The target is a DUF2185 domain-containing protein from Silvimonas, possibly one domain of a longer chain: MASSENQNNEQLDAKYSAHCIVSNRVLKDGARVGFLYREAADRDDDSGWCITAGDESQDYMDDVTNVSYVTLSAVLKCDSTIMNLLDSEVGAEYVRVGSSALFVRA
The binder is a nanobody, and this is the sequence it started from: QVQLQESGGGLVQAGGSLRLSCAASGNIETIGSMGWYRQAPGKEREFVAGIRLGAFEKYADSVKGRFTISRDNAKNTVYLQMNSLKPEDTAVYYCAVTARTPGQPGEWRRYWGQGTQVTVSS

The two are predicted to dock like this:
């Protein structure tokens, strides 16, 4: 049991090791991802993903202390419903459908 | 709907400066990202500079140290201050904004300006 969970986490960390910018509403405060979009990466460790709860105020989103630069695997541990979206091309944009596990392209 | 209006392009000698502006208007609830891309004749559109989530500024390597991006949130306007311009900076510069507009559900989209020409003569 513990060995299988460790292997799964190691596989997740290895596959999703690139970084993203994520709202601390998602990473720290338990909100589900509501909007995510992929921009061009400008360094080796950056996936280009920007990940938000989707309801943040402008002032919140403009404050560097309210966001984090972490691995995609760290975000997936908070909200795994975005996993199948992360292989999408640069320029992809997704909005969660209500409170469901589904996303639509914006 | 959101509209982007770019301004500030023109002709300048090498070593000179220009300041581009891009004002976003319309029914905007939240801006996620604002930035600049450019396309020279016969080349692909390339990223220049952007303000990302958390107000993180991001620059292409070719412009670091010469260009400065900034934003005025009260006016929903992003600026690109371009110093020490080189002939290689000659391109059409496009503003891009990712923004949420009201709706059921709210709508996130990326919007593009029509472009403004920057020409740097040697």
């Amino acid at each position: 049991m513990a060995s299988s969970e460790n292997q799964n986490n190691e596989q997740l960390d290895a596959k999703y090791s690139a970084h993203c910018i994520v709202s601390n509403r998602v990473l720290k405060d338990g909100a589900r991802v509501g909007f995510l979009y992929r921009e061009a990466a400008d360094r080796d460790d950056d996936s280009g993903w920007c990940i938000t709860a989707g309801d943040e105020s402008q002032d919140y989103m403009d404050d560097v202390t309210n966001v984090s630069y972490v691995t995609l695997s760290a975000v997936l541990k908070c909200d795994s419903t975005i996993m199948n979206l992360l292989d999408s091309e640069v320029g992809a944009e997704y909005v969660r459908v209500g409170s469901s596990a589904l996303f639509v392209r914006a | 709907q959101v509209q982007l209006q770019e301004s500030g392009g023109g002709l300048v000698q090498a070593g000179g400066s220009l300041r581009l502006s891009c004002a976003a208007s319309g029914n905007i609830e939240t801006i996620g990202s604002m930035g600049w891309y450019r396309q020279a004749p016969g080349k692909e559109r390339e990223f220049v500079a952007g303000i990302r989530l958390g107000a993180f500024e991001k620059y292409a390597d070719s412009v670091k140290g010469r260009f400065t991006i900034s934003r005025d949130n009260a006016k929903n306007t992003v600026y690109l201050q371009m110093n020490s311009l080189k002939p290689e900076d000659t391109a059409v510069y496009y503003c891009a904004v990712t923004a949420r507009t009201p709706g059921q559900p709210g709508e996130w989209r990326r919007y593009w300006g029509q472009g403004t020409q920057v020409t740097v003569s040697s």

Everything described here, structures and outcomes alike, was computed; nothing was measured in an assay. Residues are numbered in order along each chain.

The site on the target combines a greasy patch with a ring of acid. Strand residues Ile21, Phe35, Tyr37 and Thr52 lie beside a helix that contributes Gln58, Met61 and Val64. Around them sit the acidic residues Glu39, Asp42, Asp46, Asp62 and Glu93.

In its modelled complex, the starting nanobody used all three CDR loops. From CDR2, Leu53 sat against the target's Ile21, Thr52 and Met61, while Arg52 and Lys58 paired with acidic residues. From CDR3, Thr98 and Trp108 lay against the target's Phe35, and Arg110 formed a salt bridge with Glu93. From CDR1, Ile31 and Ser33 hydrogen-bonded to the target's Gln58 and to Tyr37 and Glu39. Two framework residues, Arg71 and Asn73, reached Asp62. This was the first working design.

The first candidate carried T30P, in CDR1. Thr30 made only light contact with the target's Glu56, Gln58 and Met61. The mutation is predicted to destabilize the complex, and the model gave no binding pose it could trust. Proline both removes threonine's hydroxyl and stiffens the backbone; the contacts do not show which mattered, if either did. The working design was unchanged.

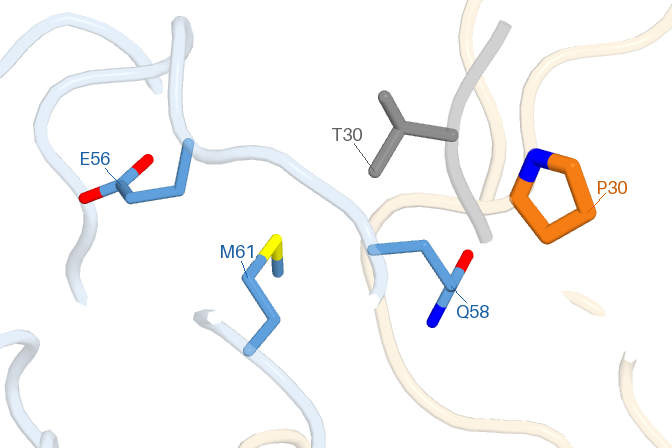
T30P laid onto the earlier design's pose, with the old side chain in gray, the new one in orange and the target's Glu56, Gln58 and Met61 in blue. Here and below, any dashes link polar atoms that lie close in one sampled model; the text follows the consensus of the predictions, so the two can differ.

Next came Y59L, at the end of CDR2. Tyr59 sat at the edge of the interface, with a slight touch on the target's Asp42. The candidate was predicted to bind about as well as the working design, which stayed in place. Leu59 held no steady contact with the target. The likely reason for the flat result is that the tyrosine had contributed little to begin with.

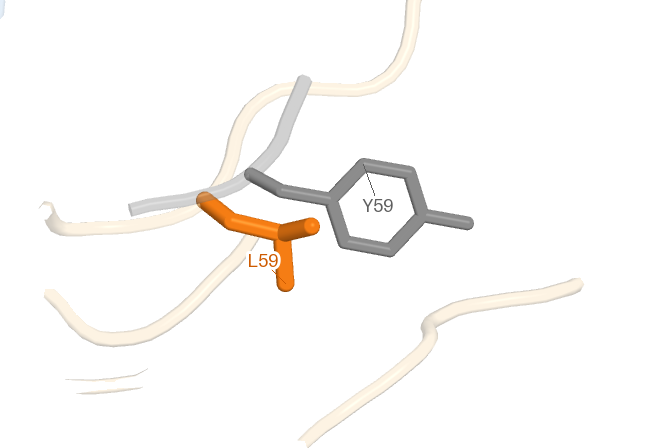
Close-up of Y59L; no target residue is close enough to be drawn.

G54H changed a CDR2 glycine whose backbone hydrogen-bonded to the backbone of the target's Met61. The histidine variant came out as a poorer predicted binder, without a reliable pose, and was set aside. Glycine has no side chain, so a plausible reading is that the bulk of histidine was hard to fit where the two backbones meet.

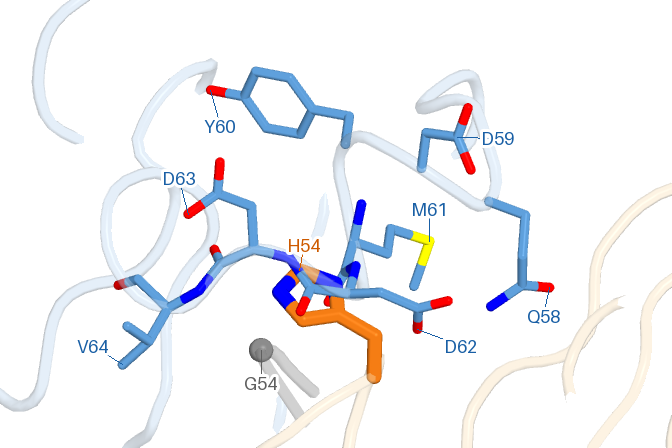
G54H laid onto the earlier design's pose, with the target's Gln58 through Val64 drawn.

L53W altered the neighboring CDR2 residue, whose side chain nestled against the target's Ile21, Thr52 and Met61. The larger tryptophan is expected to hurt binding, and its placement could not be modelled with confidence. Tryptophan is greasy too, so lost hydrophobicity is an unlikely cause; its size is the likelier one. Leu53 stayed.

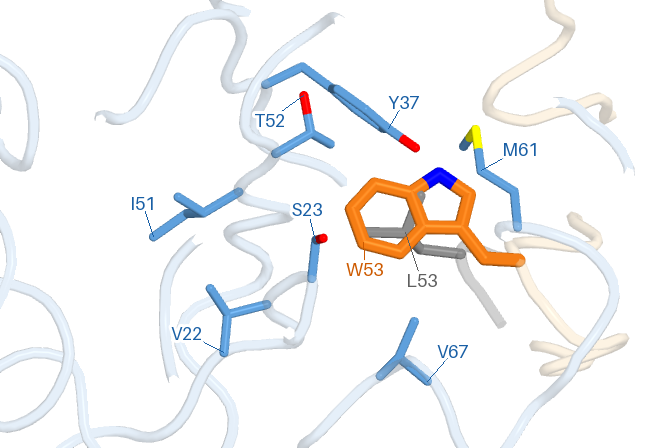
Close-up of L53W near the target's Val22, Ser23, Tyr37, Ile51, Thr52, Met61 and Val67.

R110Y took the place of a CDR3 arginine that paired with the target's Glu93 through a salt bridge, with a backbone hydrogen bond to the same residue. The candidate was predicted to destabilize the complex, again with no dependable pose. Tyrosine is neutral at ordinary pH and cannot form that salt bridge, which probably explains at least part of the loss. The working design kept Arg110.

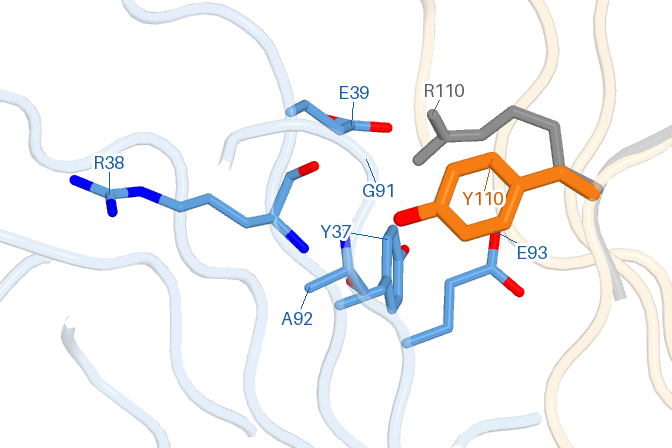
R110Y laid onto the earlier design's pose, with the target's Tyr37, Arg38, Glu39, Gly91, Ala92 and Glu93 drawn.

G54P returned to the CDR2 glycine and its backbone-to-backbone hydrogen bond with the target's Met61. Proline also made a poorer predicted binder, and the model could not settle on a pose. Histidine and proline differ greatly in chemistry, but both add bulk that glycine lacks, so crowding remains a reasonable inference. Gly54 was retained.

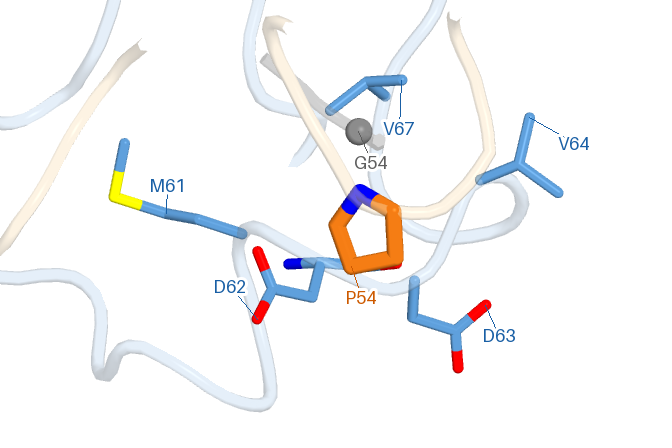
G54P laid onto the earlier design's pose, with the target's Met61, Asp62, Asp63, Val64 and Val67 drawn.

Y59R put a positive charge where Tyr59 had lightly touched the target's Asp42. An arginine near an aspartate might look promising, yet the prediction barely moved, and the mutation was not adopted. Arg59 made the same glancing contact as the tyrosine and no salt bridge. Elsewhere, the binder's Arg110 gained a salt bridge with the target's Glu39, but this brought no clear predicted benefit. As with leucine, the position seems too peripheral to matter much.

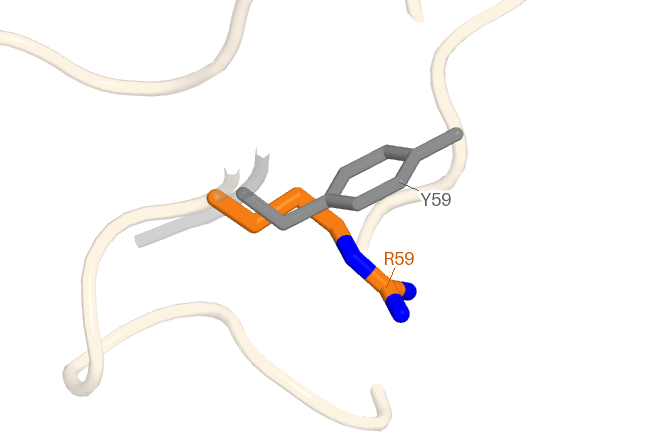
Close-up of Y59R; no target residue is close enough to be drawn.

L53F tried a smaller aromatic ring at the CDR2 position that touched the target's Ile21, Thr52 and Met61. Phenylalanine is expected to weaken the complex, and no pose could be assigned confidently. Like tryptophan, it is greasy but differs in shape and is bulkier than leucine, which suggests that the pocket suits aromatic rings poorly. Leu53 remained.

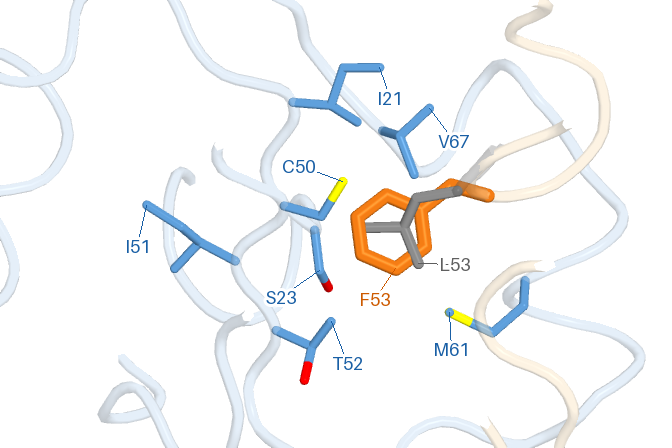
Close-up of L53F near the target's Ile21, Ser23, Cys50, Ile51, Thr52, Met61 and Val67.

T98I changed a CDR3 threonine lying against the target's Phe35 and Tyr37. This mutation is predicted to stabilize the complex by a large margin, and it was carried forward into a new working design. Ile98 leaned on the same two aromatic residues, so the gain did not come from reaching new ones. The likely reason is that a fully hydrophobic side chain suits that surface better than one with a hydroxyl. Other contacts shifted too: the binder's Arg52 gave up its salt bridge with Asp46, lay against Glu39 and Cys50, and hydrogen-bonded to the backbone of Ala40. Their share of the gain cannot be separated out.

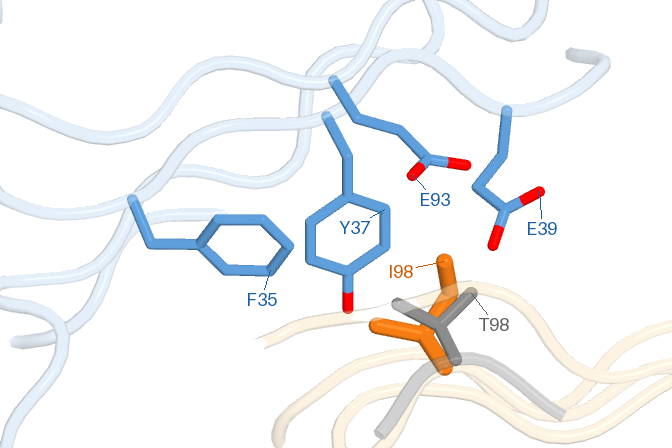
Close-up of T98I beside the target's Phe35, Tyr37, Glu39 and Glu93.

K58T removed a CDR2 lysine that formed salt bridges with the target's Asp42 and Asp46. Judged by those contacts alone, the change looks costly, but the candidate was a better predicted binder and became the working design. The shorter Thr58 rested against the target's Ala41 and Asp42. Meanwhile, the binder's Arg52 formed a salt bridge with Asp46 and contacted Gly48, including a hydrogen bond to its backbone. One possible reason is that Arg52 took over Asp46 once the competing lysine was gone, although the contacts do not fully explain the improvement.

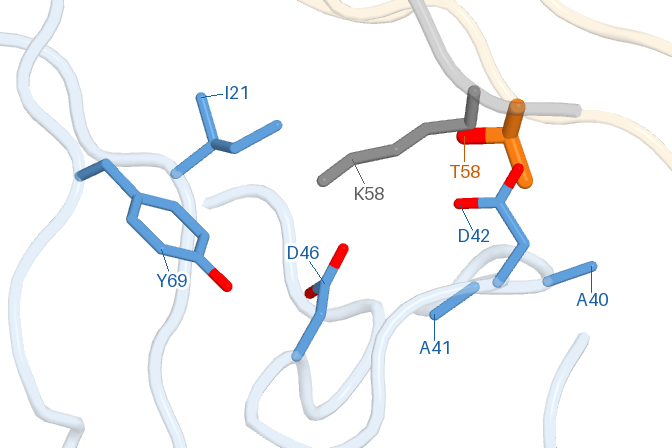
Close-up of K58T near the target's Ile21, Ala40, Ala41, Asp42, Asp46 and Tyr69.

I31V trimmed a CDR1 residue whose backbone hydrogen-bonded to the target's Gln58. The outcome was roughly level with the working design, which was kept. Val31 preserved the hydrogen bond, as might be expected when the backbone, rather than the side chain, makes it. The modelled salt bridge between the binder's Arg71 and the target's Asp62 disappeared, without a clear predicted penalty.

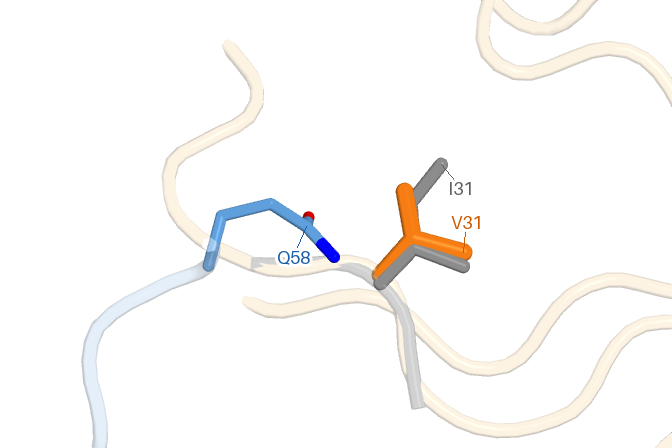
Close-up of I31V beside the target's Gln58.

L53Q placed a polar side chain at the CDR2 position that now touched the target's Ile21, Cys50 and Met61. The prediction was again about even, so leucine stayed. Gln53 kept contact with Met61 and reached Val67, but lost Ile21 and Cys50. Glutamine is flexible and has no ring, which may be why it was tolerated where tryptophan and phenylalanine were not. The backgrounds differed, however: the aromatic variants were tried before T98I and K58T were in place.

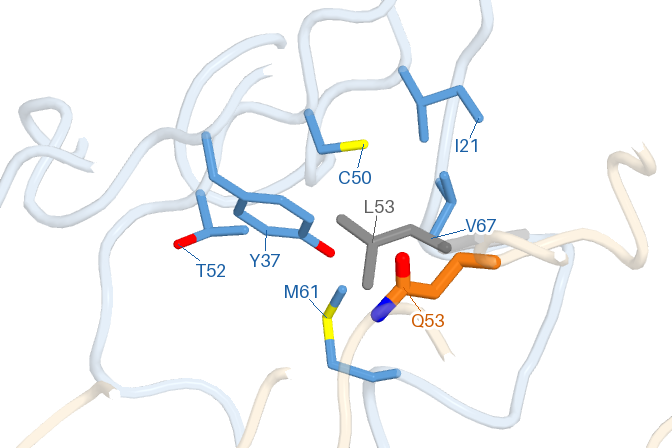
Close-up of L53Q near the target's Ile21, Tyr37, Cys50, Thr52, Met61 and Val67.

T30I revisited CDR1. In the current working design, Thr30 hydrogen-bonded through its side chain to the backbone of the target's Glu56 and rested against Met61. Isoleucine is expected to hurt binding, and the mutation was dropped. Ile30 lay against the target's Ser57 and Gln58 instead, and the binder's Arg100 lost its contact with Asp55. Isoleucine cannot make the hydrogen bond that threonine's hydroxyl made, which is the simplest explanation.

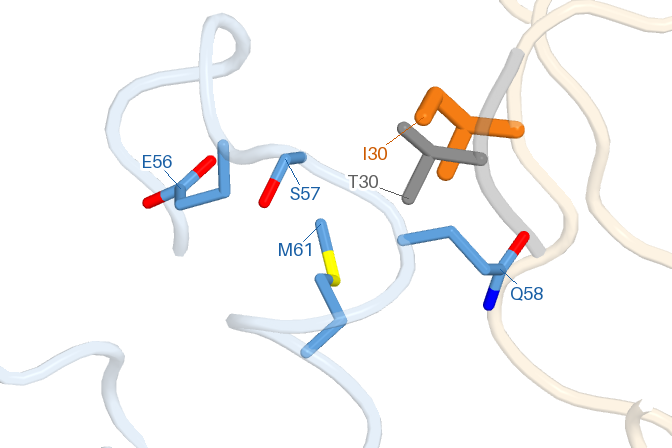
Close-up of T30I near the target's Glu56, Ser57, Gln58 and Met61.

G32A added a single methyl group in CDR1, where Gly32 had only brushed the target's Tyr37. The candidate was predicted to stabilize the complex and became the working design. Ala32 sat against Tyr37 and hydrogen-bonded to it through its backbone. The small methyl probably gave the tyrosine a better surface to rest on. Nearby, the binder's Leu53 gained contacts with the target's Val22 and Tyr37, while Ser33 lost its hydrogen bond to Tyr37, so the improvement may not belong to the methyl alone.

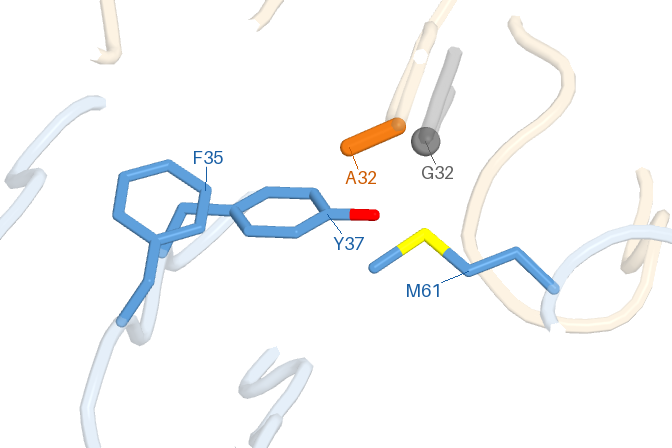
Close-up of G32A beside the target's Phe35, Tyr37 and Met61.

E57Y swapped an acidic CDR2 residue that only grazed the target's Asp42. It was predicted to perform much like the working design, and was not carried forward. Tyr57 made the same faint contact. Removing a negative charge near an aspartate could in principle help, but at this distance it seems to have counted for little.

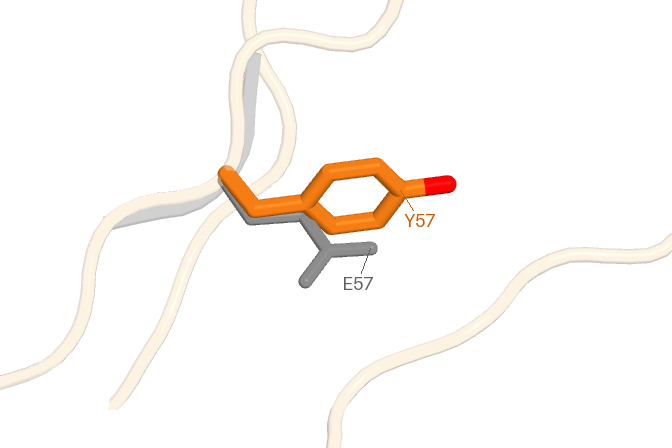
Close-up of E57Y; no target residue is close enough to be drawn.

I31T brought a hydroxyl to the CDR1 position whose backbone hydrogen-bonded to the target's Gln58. Predicted binding was essentially unchanged, and Ile31 was kept. Thr31 held the backbone hydrogen bond and added one from its side chain to the same glutamine, while the binder's Ser33 lost its contact with Tyr37. That loss may have offset the gain. Along with the valine result, this suggests that the side chain here has limited influence.

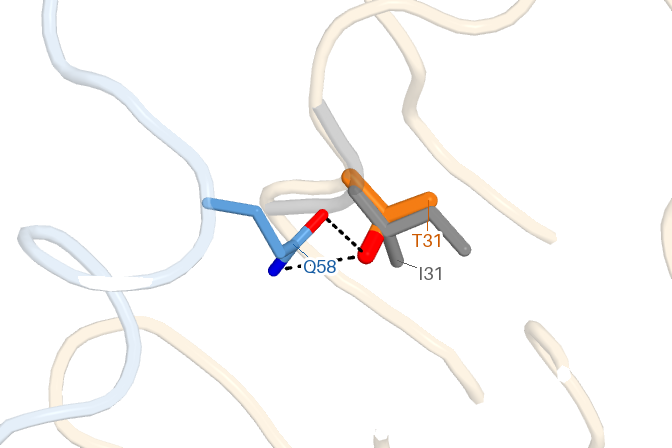
Close-up of I31T beside the target's Gln58.

The best design overall was therefore the starting nanobody with T98I + K58T + G32A, predicted to be a far better binder than the original, with a confidently modelled interface: QVQLQESGGGLVQAGGSLRLSCAASGNIETIASMGWYRQAPGKEREFVAGIRLGAFETYADSVKGRFTISRDNAKNTVYLQMNSLKPEDTAVYYCAVIARTPGQPGEWRRYWGQGTQVTVSS

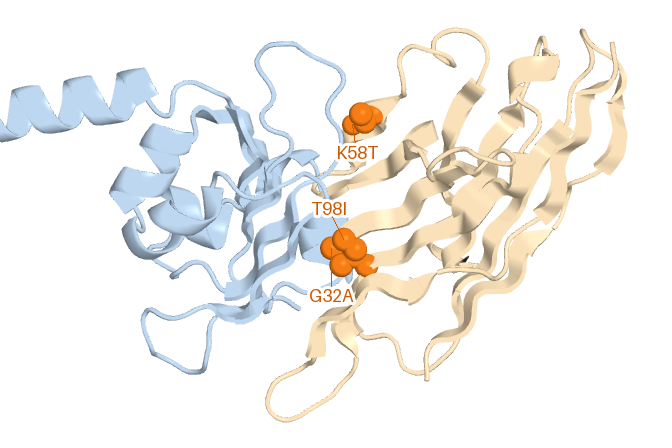
The whole final complex, with the target in pale blue, the binder in pale orange and the side chains that differ from the start as orange spheres.

What does this target want from a binder? The predictions favor a hydrophobic CDR3 side chain at position 98, against the target's Phe35 and Tyr37, and a small alanine at 32, beside Tyr37. At 53, they favor leucine facing the patch around Ile21 and Met61; glutamine was tolerated, but aromatic rings are best avoided. Position 54 should stay glycine, since both replacements fared worse. Threonine suits position 30, where its side chain can hydrogen-bond to the backbone of Glu56.

The acidic rim calls for positive charge, but in the right places. Arg110 pairs with Glu93 and Glu39 in the final model, and its replacement by tyrosine was predicted to hurt. Arg52 pairs with Asp46 and Arg71 with Asp62, though neither was tested by mutation. More charge is not automatically better: threonine beat lysine at 58, and arginine at 59 brought nothing. Positions 31, 57 and 59 tolerated every change tried, so they offer room to adjust other properties, with little predicted gain in binding.